# Mutating a minibinder against an HPt domain-containing protein

The target is an HPt domain-containing protein from Gammaproteobacteria.

Target sequence: MLMVWNRTLTGNDPQIEALCRRYIASLGDKRAALEAAWRGCCADGDRESALRELASLAHRLAGSAGSYGFDELGLQARNVDRLASILLANPASTAGKNLAFEVTGLLDAIDAARQQS

Starting binder sequence: SELEELIKEFGLDESNVQSLLDFLKNLREDFREQGSSDEDFFESFRRVVKFFGKENGLSPEQVKRLTEVLKKEA

Structure prediction before any mutation:
Amino acid sequence: MLMVWNRTLTGNDPQIEALCRRYIASLGDKRAALEAAWRGCCADGDRESALRELASLAHRLAGSAGSYGFDELGLQARNVDRLASILLANPASTAGKNLAFEVTGLLDAIDAARQQS
Amino acid sequence: SELEELIKEFGLDESNVQSLLDFLKNLREDFREQGSSDEDFFESFRRVVKFFGKENGLSPEQVKRLTEVLKKEA
Repeated sequence: MLMVWNRTLTGNDPQIEALCRRYIASLGDKRAALEAAWRGCCADGDRESALRELASLAHRLAGSAGSYGFDELGLQARNVDRLASILLANPASTAGKNLAFEVTGLLDAIDAARQQS
Repeated sequence: SELEELIKEFGLDESNVQSLLDFLKNLREDFREQGSSDEDFFESFRRVVKFFGKENGLSPEQVKRLTEVLKKEA
């Protein structure tokens, strides 16, 4: 019932559906911010700051997406948050080998969530 | 707590109420991120709790009481 309740936020009440549409509309800005942070992680500049920003954005998205019924998006965001955080704590970690793949997956999951509207 | 007492009194599922509370807290952050007023947030807050109450068979008076208690938590 809980998951059904969260998913019905998208379908049955005009005012609740408006809140979901508002969230979906915000995903474009969130995608742009994630992509910009990722570009910073790949650049020669302040990589630690960019990685902190990437982790922060992913963490917030992971916390919100499930509440709006986007469970897959939330899981993808949690994965990016986790890998980015590991790299922040241990710059020599092999977590970086998978981060690009997970970031690509997260951006794709955002695009998929936006298409479901 | 006052919320725990309402959950028992209204026969609500504690996990469903916790999910409602989590949703309302996230909604507040979304509204603040978008620059929306606290007034607009609490209007949406009220409507979400009303929807939850409707789905759980609560009377208008029960919804009012639940809303007041949840405002203290959010």

All structures here are computer models, and every effect on binding is predicted from their interfaces rather than measured.

## Mutant 1

Problem: In the starting binder, Phe23 on helix 2 rests against target Leu9, Ser67 and Tyr68, while Ser44 on helix 3 meets target Leu19. Characterise the predicted binding outcome of F23W/S44A.

Solution: Improved binding is predicted, so this mutant becomes the parent, the design on which further mutations are made. Trp23 contacts target Trp5, Ile16 and Ser67, and Ala44 stays against Leu19. Binder Asp30 trades a hydrogen bond to target Tyr68 for a salt bridge with target Lys30. The larger indole may fill a nonpolar hollow, and alanine favours a helix, but neither mutation can be credited alone.

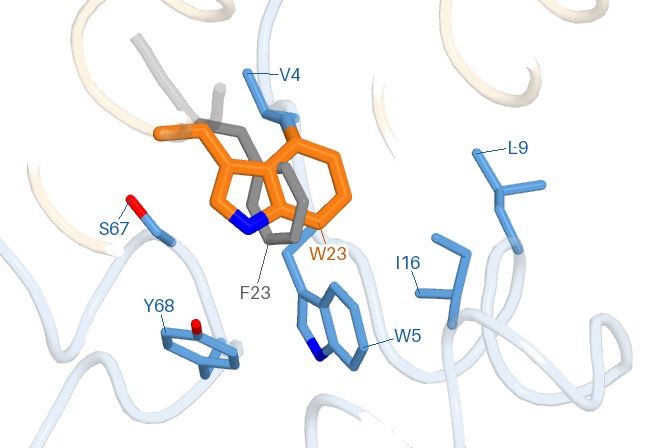
F23W near target Trp5, Leu9, Ile16, Ser67 and Tyr68, with the old side chain gray, the new one orange and target residues blue. Each close-up shows one of several predicted models, with close polar atoms joined by dashes; the description keeps to bonds found in a majority of the models.

## Mutant 2

Problem: Binder Phe31 on helix 2 touches target Leu19 and Arg22, and binder Phe51 on helix 3 touches target Thr10 and Ile16. Would you expect F31W/F51Y to destabilise the complex?

Solution: Yes, the complex is predicted to be less stable, and the parent is kept. The model cannot place this mutant reliably. Extra bulk at position 31 or a buried hydroxyl at 51 could be responsible, but there are no dependable contacts to decide between them.

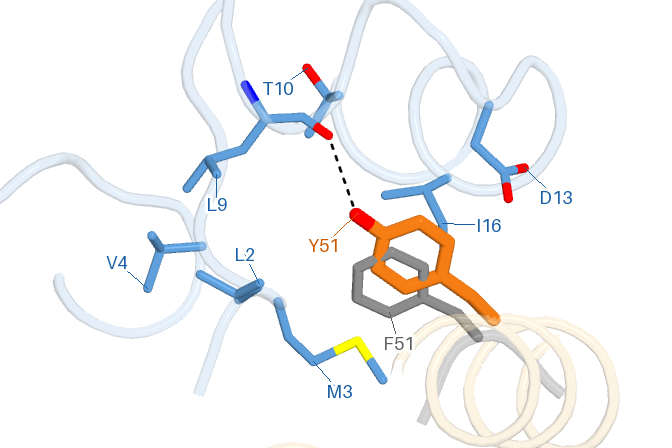
F51Y with target residues including Leu9, Thr10, Asp13 and Ile16.

## Mutant 3

Problem: Binder Asn56 on helix 3 has no lasting contact with the target. True or false: compared with the parent, N56W changes predicted binding very little.

Solution: True, and the mutation is not carried forward. Trp56 only grazes target Met3, while binder Trp23 gains a hydrogen bond to target Tyr68. A large hydrophobic ring probably adds little where it has so little surface to cover.

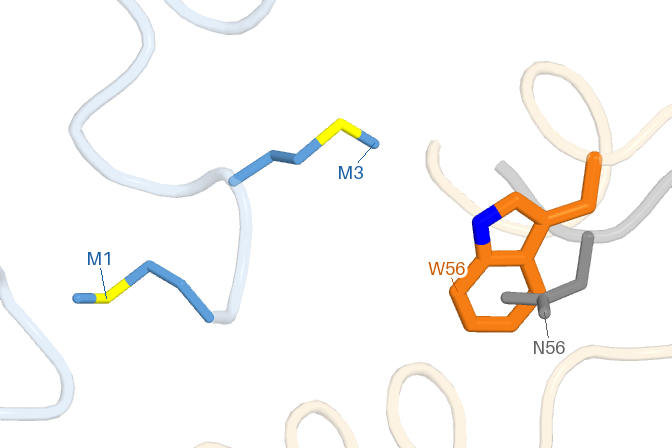
N56W with target Met1 and Met3.

## Mutant 4

Problem: Binder Phe31 and Ala44 both lie against target Leu19, and Phe31 also meets target Arg22. What is F31I/A44E likely to do to binding?

Solution: It is predicted to diminish binding greatly, so the parent stays. No dependable bound arrangement emerges. Glutamate may push a charge against the nonpolar Leu19, and isoleucine lacks the broad face of phenylalanine, but their effects cannot be separated.

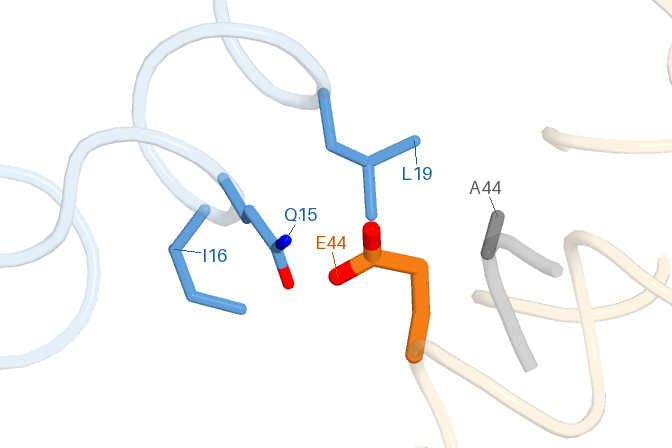
A44E with target Gln15, Ile16 and Leu19.

## Mutant 5

Problem: Binder Arg47 on helix 3 leans on target Gln15. Statement: R47V would impair recognition of the target. True?

Solution: Not true; recognition is predicted to improve, and this mutant becomes the parent. Val47 keeps the Gln15 contact and adds target Ile16 and Leu19. A compact nonpolar side chain seems to suit this hydrophobic helix face better than a long, flexible, charged one.

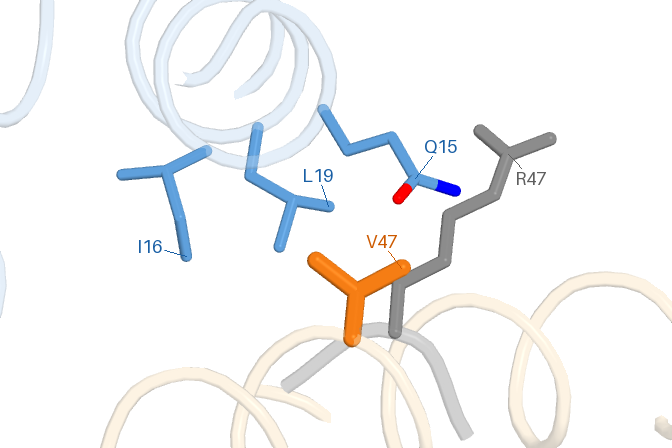
R47V with target Gln15, Ile16 and Leu19.

## Mutant 6

Problem: In the new parent, binder Phe51 sits against target Leu9 and Ile16. Characterise the predicted binding outcome of F51M.

Solution: Impaired binding is predicted, so Phe51 is retained. Met51 reaches the same two target residues and Asp13 as well, so the contacts alone do not explain the decline. A rigid, flat ring may cover this patch better than a flexible chain.

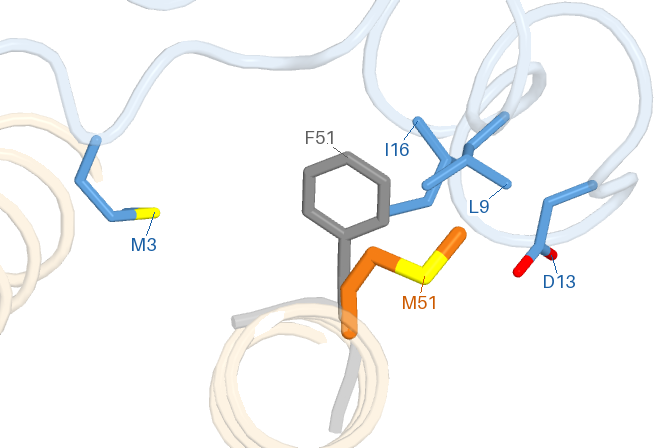
F51M with target Met3, Leu9, Asp13 and Ile16.

## Mutant 7

Problem: Binder Glu33 on helix 2 forms a salt bridge with target Arg60. Would you expect E33P to destabilise the complex?

Solution: Yes, destabilisation is predicted, and the parent stands. Pro33 makes no persistent target contact. Binder Asp30 now touches target Tyr23, but binder Ala44 loses target Leu19. Proline removes the charge and cannot donate a backbone hydrogen bond, so it probably disturbs the helix as well as breaking the salt bridge.

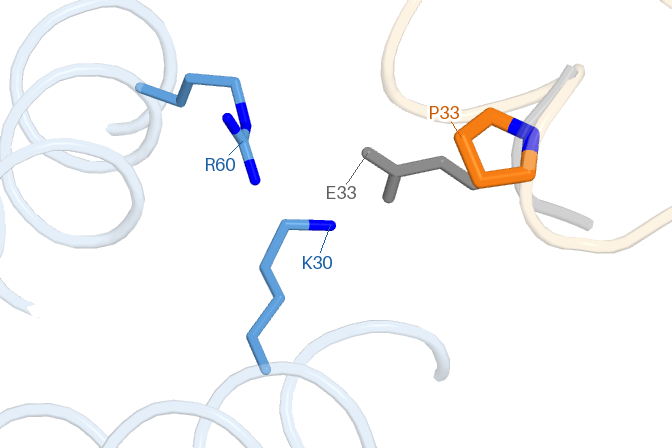
E33P with target Lys30 and Arg60.

## Mutant 8

Problem: Binder Leu27 on helix 2 makes only light contact with target Leu19 and Tyr68. True or false: compared with the parent, L27W changes binding very little.

Solution: False; predicted binding deteriorates sharply, and Leu27 stays. The mutant has no trustworthy modelled position on the target. Light contact need not mean spare room, and tryptophan may be too large for the space between the helices.

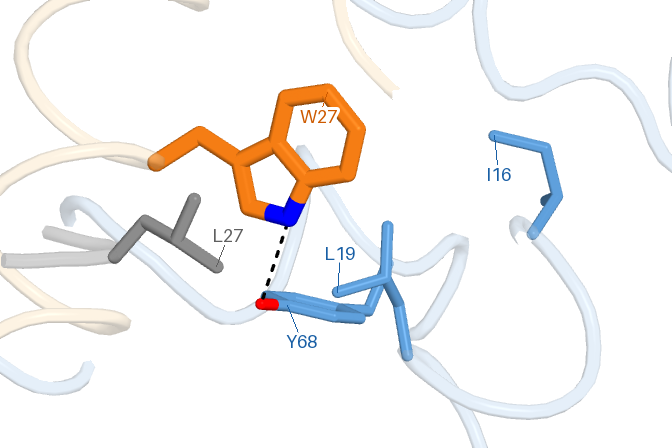
L27W with target Ile16, Leu19 and Tyr68.

## Mutant 9

Problem: On binder helix 2, Asp30 pairs with target Lys30, and Phe31 lies against target Arg22. What is D30N/F31N likely to do to binding?

Solution: It is expected to weaken binding greatly, so the parent is unchanged. Asn30 touches target Tyr23 and hydrogen-bonds to Lys30, but Asn31 finds no steady partner. Although binder Glu33 and Gln34 gain contacts, binder Ser36 loses its hydrogen bond to target Arg22, and binder Ala44 leaves target Leu19. Loss of the aromatic ring is a plausible cause, though the paired mutations leave this unproven.

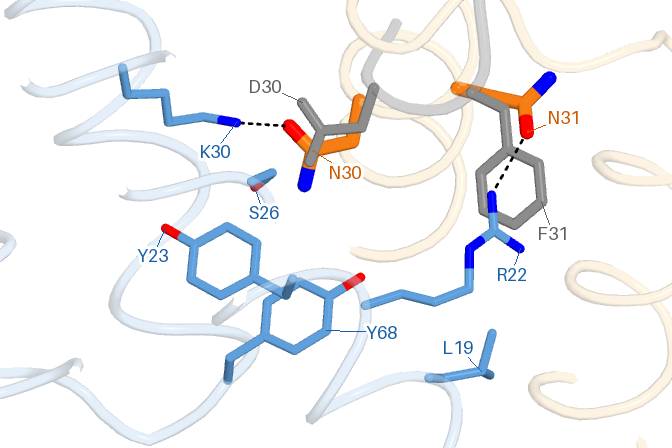
D30N/F31N with target Leu19, Arg22, Tyr23, Ser26, Lys30 and Tyr68.

## Mutant 10

Problem: The parent's Asp30 holds a salt bridge to target Lys30. Statement: D30G would impair recognition of the target. True?

Solution: True; recognition is predicted to be severely impaired, and the mutation is dropped. The binding geometry is too uncertain to interpret. Glycine offers the target no side chain and tends to loosen a helix, and either effect could matter.

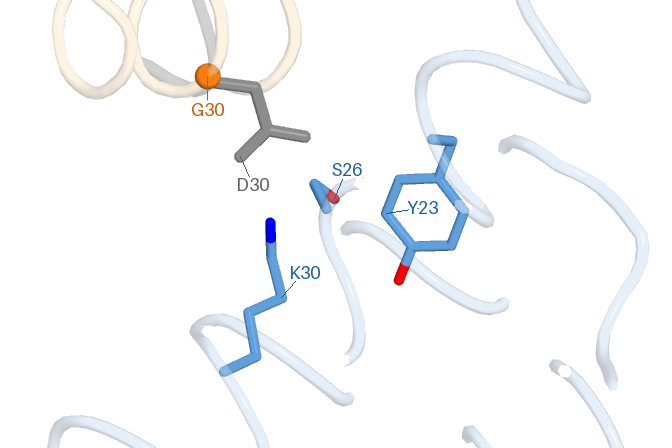
D30G laid onto the parent's pose, with target Tyr23, Ser26 and Lys30.

## Mutant 11

Problem: Start again from binder Asp30 and its salt bridge to target Lys30. Characterise the predicted binding outcome of D30L.

Solution: Greatly improved binding is predicted, and this mutant becomes the parent. Leu30 nestles against target Arg22 and Tyr23. Binder Glu33 switches its salt bridge from target Arg60 to Lys30, and binder Gln34 gains contact with Arg22. Leucine probably covers the tyrosine ring and the arginine's hydrocarbon stem while supporting the helix, which glycine could not do. The lysine still has a charged partner.

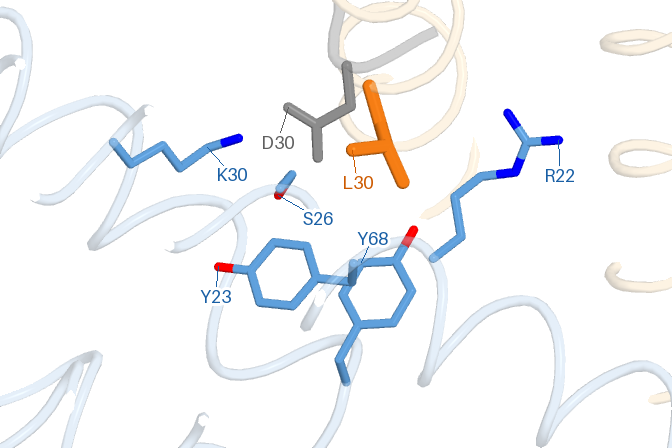
D30L with target Arg22, Tyr23, Ser26, Lys30 and Tyr68.

## Mutant 12

Problem: Binder Ala44 sets its methyl group against target Leu19. Would you expect A44V to destabilise the complex?

Solution: Yes, strong destabilisation is predicted, so Ala44 remains. Val44 still meets Leu19, and binder Leu27 gains target Tyr68. However, binder Val47 loses target Ile16, and binder Phe51 loses target Thr10. The branched side chain may wedge helix 3 away from the target.

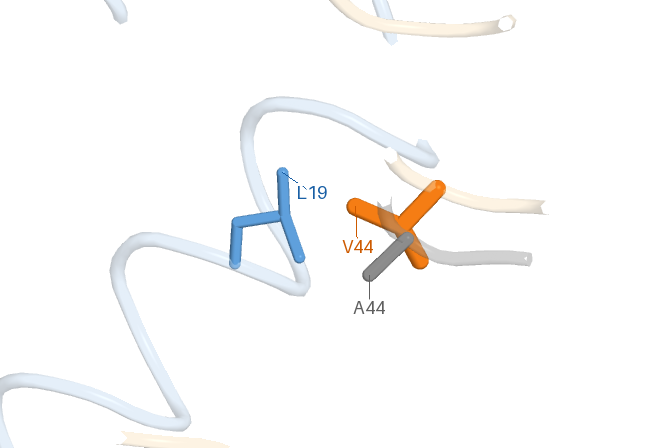
A44V with target Leu19.

## Mutant 13

Problem: Binder Gln34 on helix 2 lies along target Arg22 and hydrogen-bonds to both its backbone and its side chain. True or false: compared with the parent, Q34R changes binding very little.

Solution: False; computed binding deteriorates greatly, and the parent is retained. The binder docks differently, with Arg34 touching target His59, forming a salt bridge with Asp81 and hydrogen-bonding to Ser85. Repulsion from target Arg22 may disfavour the original arrangement, and the new contacts apparently do not compensate.

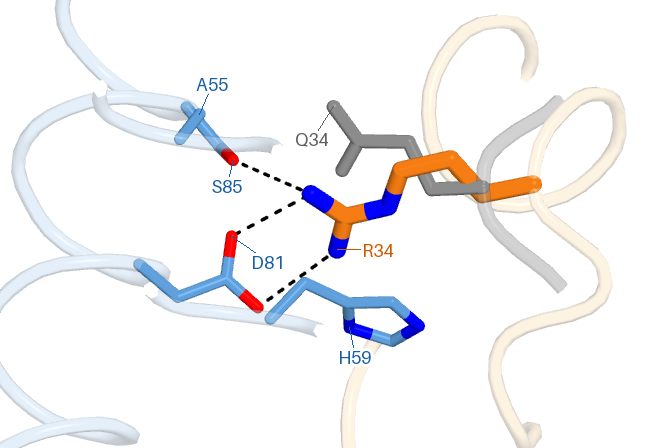
Q34R with the old binder laid onto the new pose, near target Ala55, His59, Asp81 and Ser85.

## Mutant 14

Problem: Binder Val47 contacts target Gln15 and Ile16. What is V47I likely to do to binding?

Solution: Little or nothing is predicted to change, so the parent keeps Val47. Ile47 touches the same two target residues. Both side chains are branched and nonpolar, and the extra carbon seems to fit without adding anything useful.

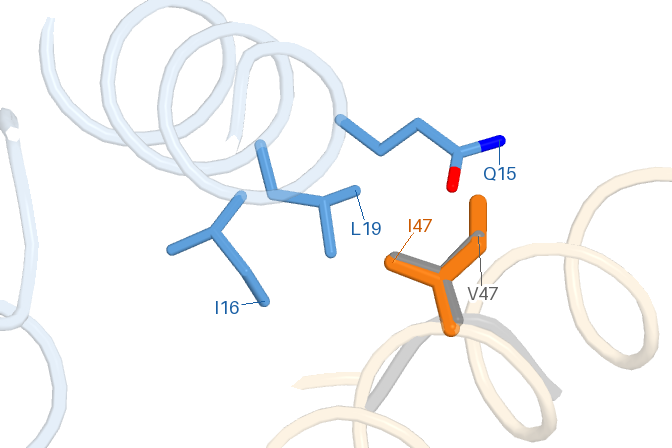
V47I with target Gln15, Ile16 and Leu19.

## Mutant 15

Problem: Binder Asn26 on helix 2 touches target Ser64 and hydrogen-bonds to target Ser67, while binder Gln34 hydrogen-bonds to target Arg22. Statement: N26H/Q34E would impair recognition of the target. True?

Solution: True; poorer recognition is predicted, and neither mutation is kept. His26 preserves both contacts and adds a hydrogen bond to the backbone of target Gly63. Glu34 forms a salt bridge with Arg22 but gives up the packing and backbone hydrogen bond, and binder Phe51 loses target Thr10. Glutamate lacks the donor group of glutamine, which may matter, although histidine could also contribute.

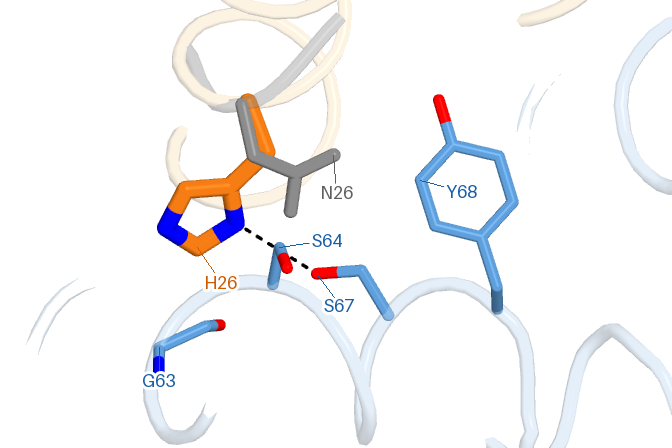
N26H with target Gly63, Ser64, Ser67 and Tyr68.

## Mutant 16

Problem: In this parent, binder Leu27 rests on target Leu19. Characterise the predicted binding outcome of L27E.

Solution: Severely impaired binding is predicted, and the parent stays. The model settles on no reliable complex. Placing a carboxylate against a nonpolar surface would strip away its water without supplying a partner, a likely reason for the loss.

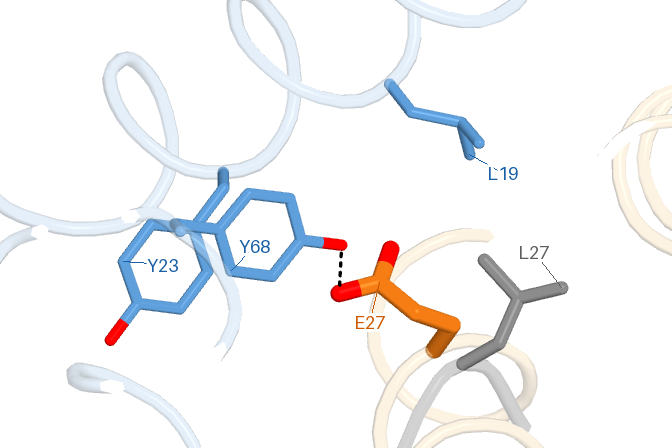
L27E with target Leu19, Tyr23 and Tyr68.

## What the predictions favour

The best design overall carries F23W/D30L/S44A/R47V. It is predicted to bind far better than the starting binder, and its interface is modelled with confidence.

Final binder sequence: SELEELIKEFGLDESNVQSLLDWLKNLRELFREQGSSDEDFFEAFRVVVKFFGKENGLSPEQVKRLTEVLKKEA

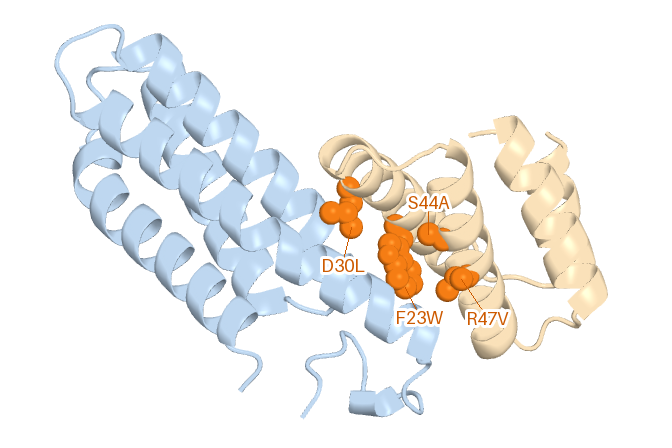
The final complex, with the target pale blue, the binder pale orange and the side chains that differ from the start as orange spheres.

The predictions favour a largely nonpolar face across binder helices 2 and 3, covering target Trp5, Ile16, Leu19 and Tyr23. On the binder, this means aromatic rings at Trp23, Phe31 and Phe51, leucines at 27 and 30, a small alanine at 44, and valine or isoleucine at 47. The evidence for positions 23 and 31 comes only from paired mutations.

Around that face, the models favour keeping polar partners: binder Asn26 for target Ser67, binder Glu33 for target Lys30, and binder Gln34 and Ser36 for target Arg22.

In the binder, the predictions argue against tryptophan or glutamate at 27, glycine at 30, proline at 33, arginine at 34, added bulk at 44 and methionine at 51. Keeping every salt bridge is not essential, since the largest predicted gain comes from replacing a paired aspartate with leucine.